# A nanobody against a lysine-rich face of MoeZ

A helical lysine, met by both acidic side chains and the backbone of a nanobody's CDR3 loop, marked this site on the probable adenylyltransferase/sulfurtransferase MoeZ from the Terrabacteria group. Every structure here was predicted and every outcome inferred from those predictions; nothing was measured.

Target sequence: MLFKKIPSIKWSELKDDDFIIDVREPYEFEAFHAKGAKNIPLGQIRKFNTNKRVYVTCQSGMRSKLAVKILRANGIDAINIKGGMMKYYTK

Starting nanobody: EVQLVESGGGLVQPGGSLRLSCAASGFTFSNYVMSWVRQAPGKGLEWIGTISTGGSTSYNPSLKSLVTISRDNSKNTLYLQMNSLRAEDTATYYCAALGDDYYSDDDYDDDYWGQGTTVTVSS

This is the structural model for those sequences.
């Protein structure tokens, strides 16, 4: 195993000012997205940099889990949002 | 125990081709979305592409012309075909199994990565 377990959080545990990244493709993001989220497609995530903790979403939570691994390997404090946008509507 | 073991790496000349394999065990391979990621020396991890349970592929646009991902569920094996290799493709290549954590209440998600196989492109 190259990595430890990935830290994650539920949508219900996020605060309004938490920094959310959506790694879906632009057409998915443009259709709908979480309030205040920034779209950074998974293919571009390696070049993304920030000093802030980021919370990462996608459609189902799978692409975002991979993005979190990439971000954390690059020294960024990243946390996966469980279930992605699918769970955003089921609270 | 879950294991992912990459193989097929080695030294190849520029312009050459190489096929990497990732042998999976300890889980129901056909139920997992699978991915390839690489890390060049001194660089961050770079996403190569992903293949769904049904075989649909998605690729990093910068690498799409170089790579083809496939899977053989009967052999529990993921493949990466690389063509027209360049010096910048020198890297350690990892496979990953992307679990469905939809119903988990744990503060951590399970995820599985291999140890990697090293590809060196050199004249």
């Amino acid at each position: 195993m190259l990595f430890k377990k990935i830290p994650s959080i539920k949508w219900s545990e996020l605060k309004d000012d938490d920094f959310i990244i959506d790694v879906r493709e632009p057409y998915e993001f443009e259709a709908f997205h979480a309030k205040g989220a920034k779209n950074i497609p998974l293919g571009q995530i390696r070049k993304f940099n920030t000093n802030k903790r980021v919370y990462v979403t996608c459609q189902s939570g799978m692409r975002s889990k991979l993005a979190v691994k990439i971000l954390r390997a690059n020294g960024i404090d990243a946390i996966n949002i469980k279930g992605g946008m699918m769970k955003y509507y089921t609270k | 125990e879950v294991q992912l073991v990459e193989s097929g790496g080695g030294l190849v000349q520029p312009g050459g081709s190489l096929r990497l394999s990732c042998a999976a065990s300890g889980f129901t391979f056909s139920n997992y979305v699978m991915s390839w990621v690489r890390q060049a020396p001194g660089k961050g991890l770079e996403w190569i592409g992903t293949i769904s349970t049904g075989g649909s592929t998605s690729y990093n646009p910068s690498l799409k012309s170089l790579v083809t991902i496939s899977r053989d569920n009967s052999k529990n094996t993921l493949y990466l075909q690389m063509n027209s290799l360049r010096a910048e493709d020198t890297a350690t290549y990892y496979c990953a199994a992307l679990g469905d954590d939809y119903y988990s209440d744990d503060d951590y998600d399970d995820d599985y990565w291999g140890q990697g196989t090293t590809v060196t492109v050199s004249s």

Numbering runs sequentially along each chain and follows no antibody scheme. The lysine, K65, shared a target helix with M62, L66 and K69. CDR3 also followed the target's K4–S8 strand and reached its K82 and K87. Each variant carried replacements in the binder and was compared with the parent, the best design up to that point.

## The CDR3 aromatics and the helical face

In Y102F+Y108V, the first tyrosine had rested on target M86 and K87, the second on target K5, I6 and P7. The variant roughly matched the parent in silico and was not kept. F102 preserved the contacts, suggesting that the hydroxyl was dispensable here, while V108 only grazed target K5.

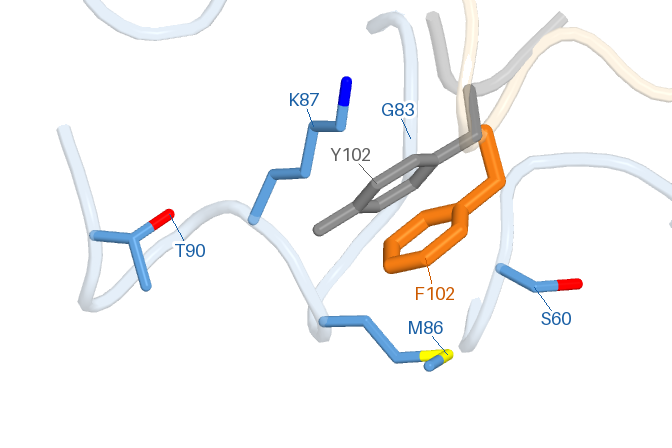
Y102F is shown near target M86 and K87, with the old side chain gray, the new one orange and target residues blue. Here and below, any dashes link polar atoms that lie close in one sampled model; the description keeps to bonds found in a majority of the models.

S35F+D110R replaced a CDR1 serine touching target L66 and an aspartate paired with target K5. It outperformed the starting design in silico and became the parent. In a shifted pose, F35 covered target M62 and L66, while R110 had no stable partner. Added hydrophobic packing may have helped, although neither replacement was tested alone.

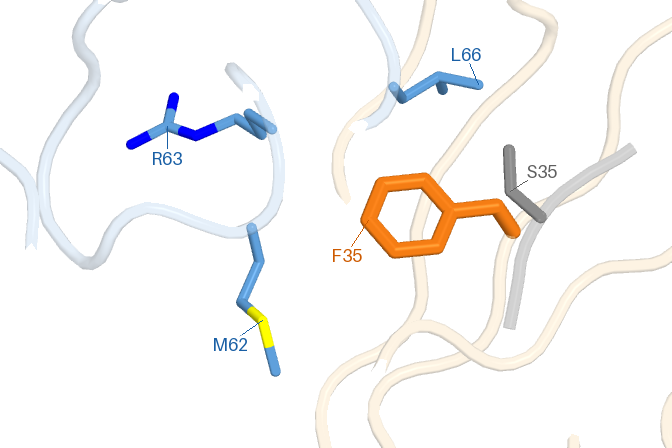
S35F is shown with target M62, R63 and L66.

L98W+D111F put aromatics in place of a leucine on target L66 and an aspartate bridging target K65 and K69. The variant underperformed severely in silico. No reliable pose emerged, so crowding against the helix remained a conjecture.

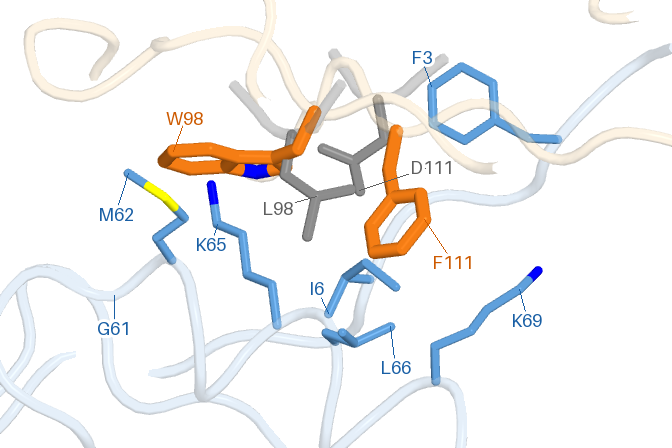
L98W+D111F appears beside target K65, L66 and K69.

Before L98D+D100I+D109G, these positions had touched target L66, target M62, and target K5, I6 and K69, respectively. In silico, the combination underperformed by a wide margin. The binder shifted, bringing D98 onto target M62 and I100 onto target M86, while G109 lacked a steady contact. Charge against a hydrophobic surface and the loss of D109's interactions were both plausible costs.

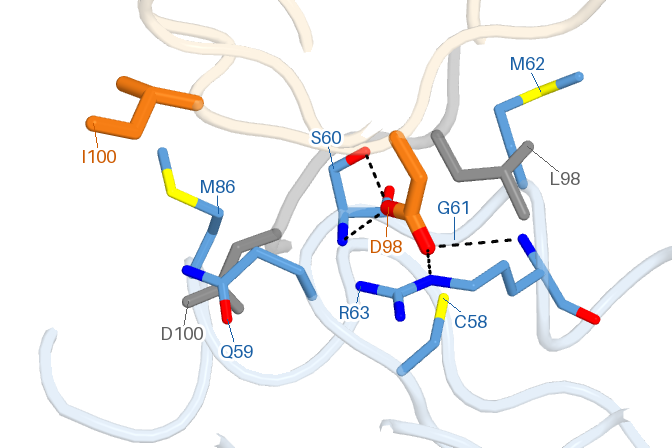
L98D+D100I is drawn near target M62 and M86, with the old binder overlaid on the new pose.

## Around target K82 and K87

F35S+Y102E+D111A altered the ring on target M62 and L66, the tyrosine against target K10, K82, G83 and K87, and the aspartate between target K65 and K69. It greatly underperformed the parent in silico, leaving no trustworthy pose from which to assign a cause.

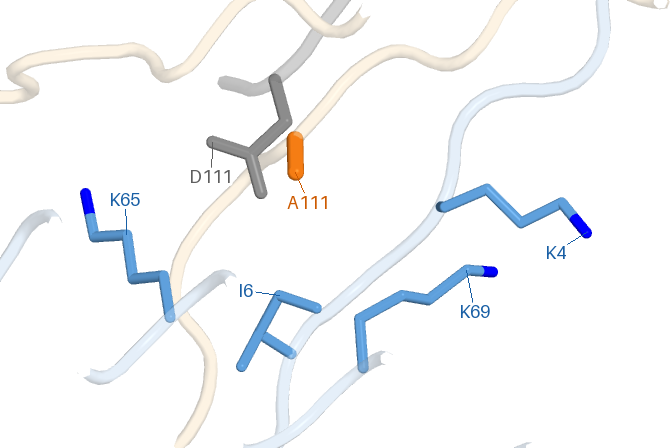
D111A is shown among target K4, I6, K65 and K69.

Y102E alone replaced the tyrosine on that lysine-rich patch. This too underperformed heavily in silico. E102 found no lasting contact, the pose moved, and salt bridges to target K65 and K69 disappeared. Despite its positive charge, the patch apparently preferred a ring, which can lie against the hydrocarbon stems of lysines.

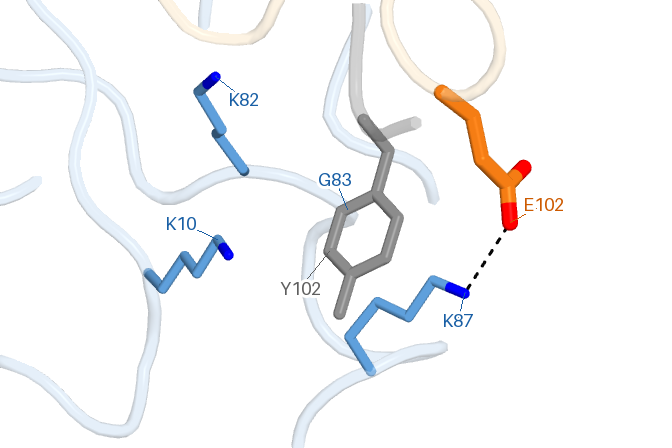
Y102E appears with target K10, K82, G83 and K87.

Y102F+S104Q changed the same tyrosine and a serine that grazed target K82. The variant underperformed in silico. F102 lay against target G83, M86 and K87, Q104 had no steady partner, and binder D109 and D111 lost their salt bridges to target K69. Since F102 had been tolerated earlier, the glutamine or the different parent may have been responsible.

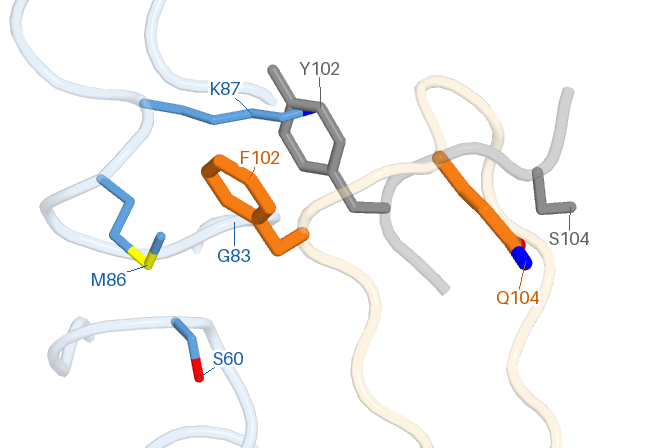
Y102F+S104Q is drawn near target G83, M86 and K87, with the old binder superposed on the new pose.

## Between the helix and the N-terminal strand

Both aspartates replaced in D109W+D111E had paired with target K69; the first also contacted target K5 and I6, the second target K65. The variant underperformed drastically in silico and could not be placed with confidence. Larger side chains may have fitted poorly between strand and helix.

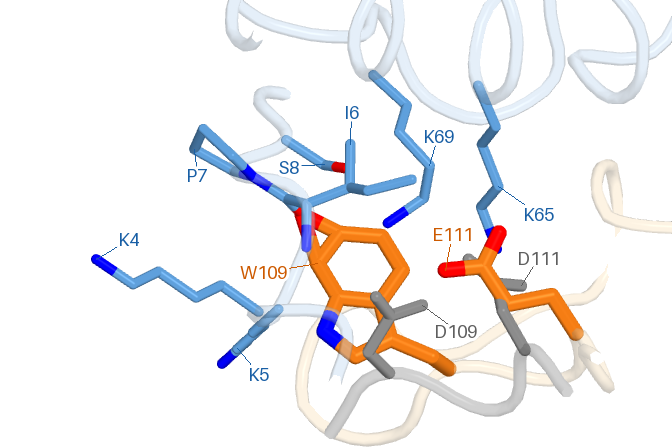
D109W+D111E is shown with target K4–S8, K65 and K69.

F35Y+Y103F added a hydroxyl to the ring on target M62 and L66 and removed one from a tyrosine hydrogen-bonded to target K87. Small as these changes were, the variant greatly underperformed in silico. Without a dependable pose, a buried polar group and a lost hydrogen bond both remained possible causes.

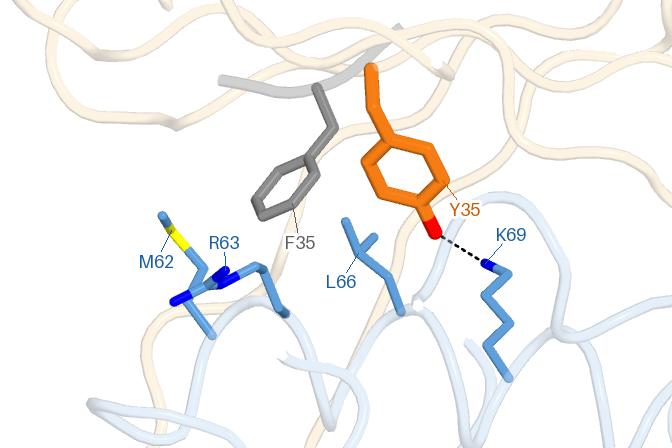
F35Y appears beside target M62, R63, L66 and K69.

G99L+Y108W enlarged a glycine whose backbone bonded to target K65 and a tyrosine that brushed target K5. In silico, it underperformed the parent. L99 retained the bond and W108 settled on target K5, but binder D109 lost that lysine and its salt bridge to target K69, perhaps an unfavorable exchange.

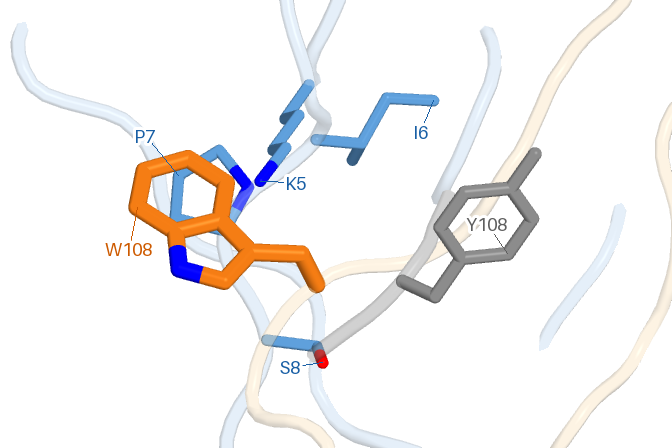
Y108W is drawn along target K5–S8, with the old binder overlaid on the new pose.

F35V+D111T introduced branched side chains where phenylalanine had covered target M62 and L66 and aspartate had bridged target K65 and K69. The pair underperformed in silico. V35 reached only target L66, while T111 hydrogen-bonded to target K65 and touched K69. Binder V37 and L98 left target L66, so thinner helix packing may have contributed.

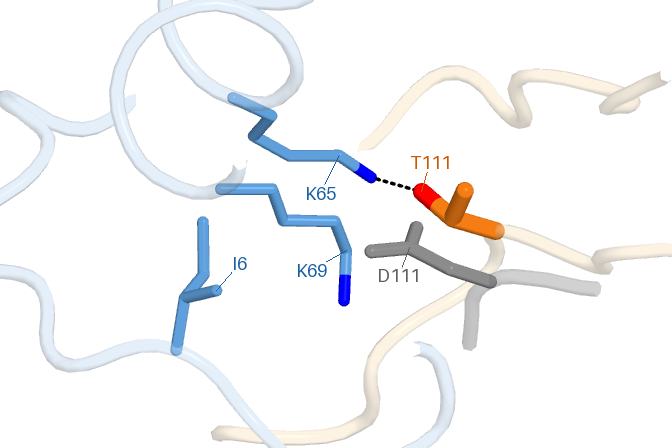
D111T is shown with target I6, K65 and K69.

F35S+Y102E+D107P replaced the rings on the target's helix and K87 patch, along with an aspartate skimming target K5. It underperformed by a large margin in silico. In a shifted pose, S35 scarcely reached the helix, E102 paired with target K87, and P107 formed a backbone bond with target S8. These gains apparently could not offset losing the rings and the salt bridges to target K65 and K69.

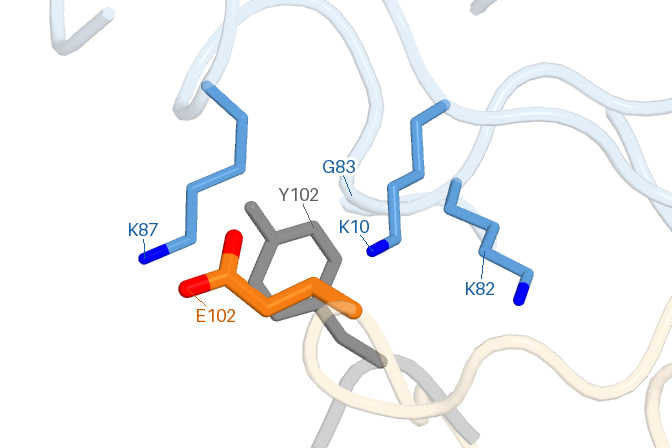
Y102E is drawn among target K10, K82, G83 and K87.

D109V+D111Q neutralized the aspartates that together engaged target K5, I6, K65 and K69. In silico the variant underperformed sharply, and no credible pose was obtained. Losing D109's polar contacts was one possible explanation, but the two replacements could not be separated.

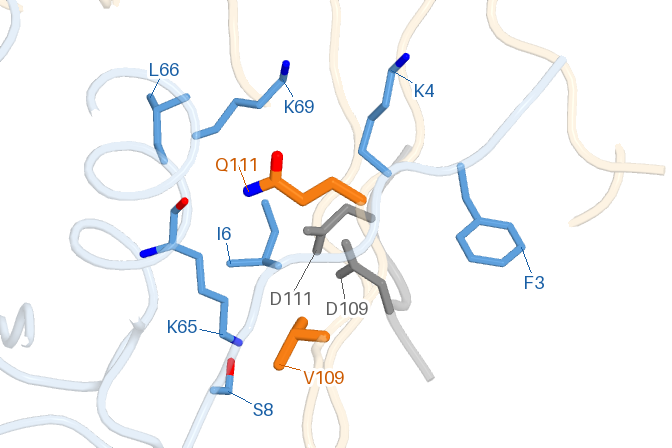
D109V+D111Q appears near target I6, S8, K65 and K69.

D111S alone shortened the side chain that had bridged target K65 and K69. This variant outperformed the parent in silico and succeeded it. S111 hydrogen-bonded to the backbone of target K4 through both its backbone and its hydroxyl, and touched target I6. Binder D107 gained a backbone bond to target S8, and Y108 met target F3 and K5. Closer pairing with the strand seemed to outweigh the salt bridges.

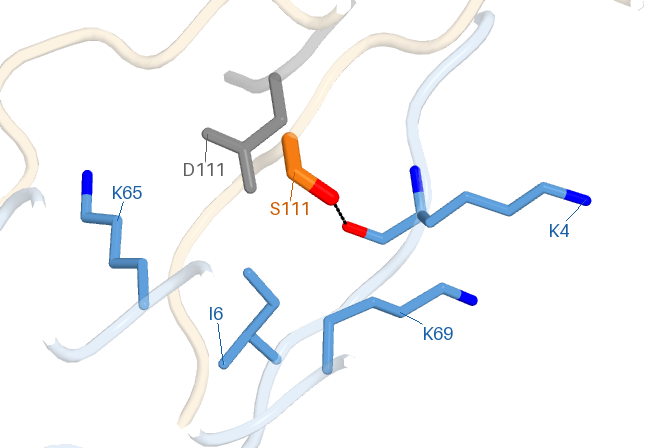
D111S is shown with target K4, I6, K65 and K69.

In F35L+R110Y+S111V, the phenylalanine had contacted target M62, R63 and L66, the arginine target F3, and the serine target K4 and I6. The combination underperformed in silico. L35 touched only target L66, Y110 lay on target F3 and K5, and V111 kept the backbone bond to target K4. Reduced helix coverage or the missing serine hydroxyl could have accounted for the decline.

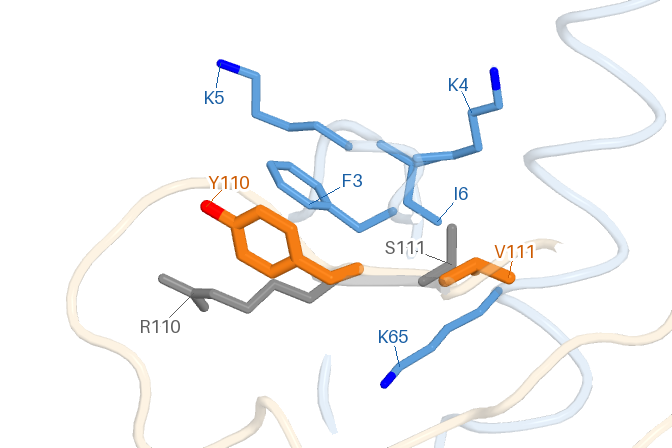
R110Y+S111V is drawn beside target F3, K4, K5, I6 and K65.

## The flanks of the site

F35S+T50M+D100N changed the phenylalanine on the target helix, a CDR2 threonine without a steady contact, and an aspartate grazing target M62 and K65. In silico it outperformed the parent, and all three replacements were carried forward. S35 touched target L66, M50 reached target R63, and N100 remained peripheral. Methionine may have compensated for the missing ring, although no variant isolated its effect.

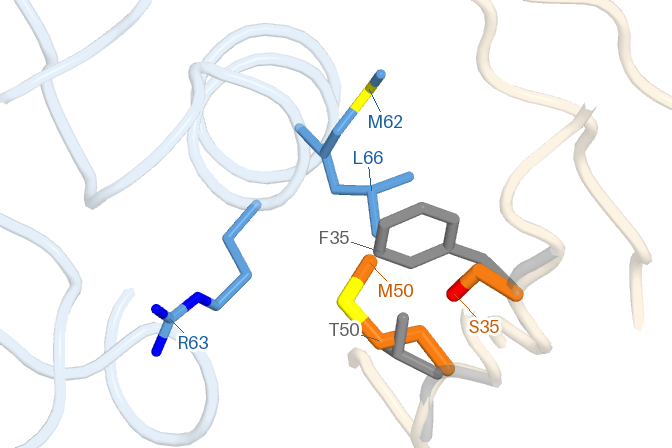
F35S+T50M is shown against target M62, R63 and L66.

S104D placed a charge on a position that had lightly touched target K10 and K82. The variant underperformed severely in silico. D104 formed a salt bridge with target K87, but binder D105 lost its bridge to target K10, and D107 its backbone bond to target S8. The new pairing probably drew the loop away from its other partners.

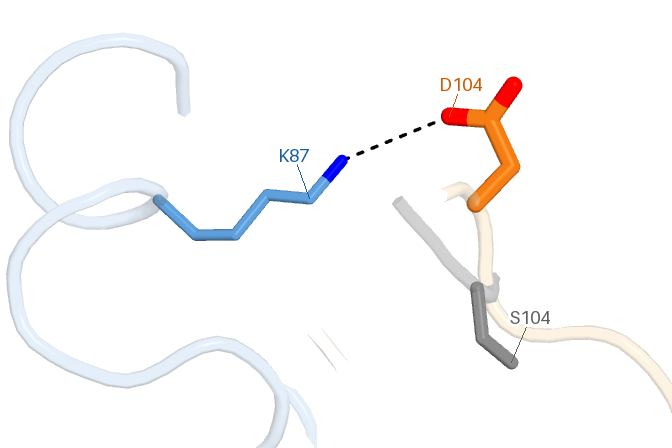
S104D appears with target K87.

## The interface as a whole

The best design carried T50M+D100N+D110R+D111S, with position 35 restored to serine. It far outperformed the starting nanobody in silico, and its interface was confidently predicted.

Final sequence: EVQLVESGGGLVQPGGSLRLSCAASGFTFSNYVMSWVRQAPGKGLEWIGMISTGGSTSYNPSLKSLVTISRDNSKNTLYLQMNSLRAEDTATYYCAALGNDYYSDDDYDRSYWGQGTTVTVSS

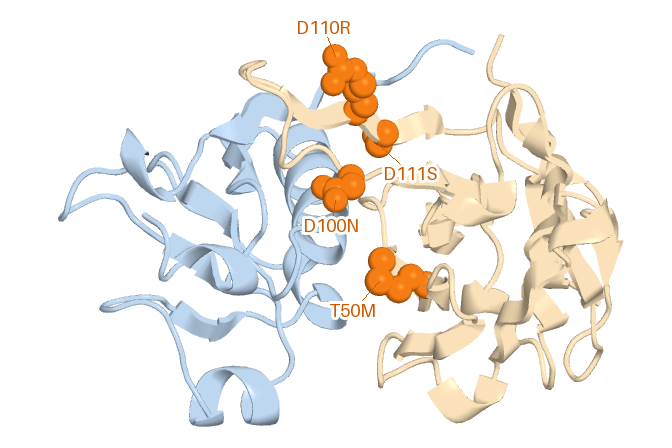
The final complex is shown with the target pale blue, the binder pale orange and side chains that differ from the start as orange spheres.

The predictions favored a CDR3 paired with the target's K4–S8 strand through the backbones of binder D107, D109 and S111. Serine suited position 111, and every variant that replaced D109 fared far worse, though none did so in isolation. In the best model, binder D101, D105 and D109 met target K65, K10 and K82. Hydrophobic side chains, including binder L45, M50, L98 and W113, covered the helix, while position 35 accepted serine or phenylalanine depending on context.

Beside target K87, the predictions favored an aromatic residue at binder position 102 and clearly disfavored glutamate there or aspartate at 104. Combined replacements also argued, less directly, against bulky aromatics at 98, 109 and 111. On this lysine-rich surface, an added salt bridge appeared less valuable than preserving packing and backbone hydrogen bonds.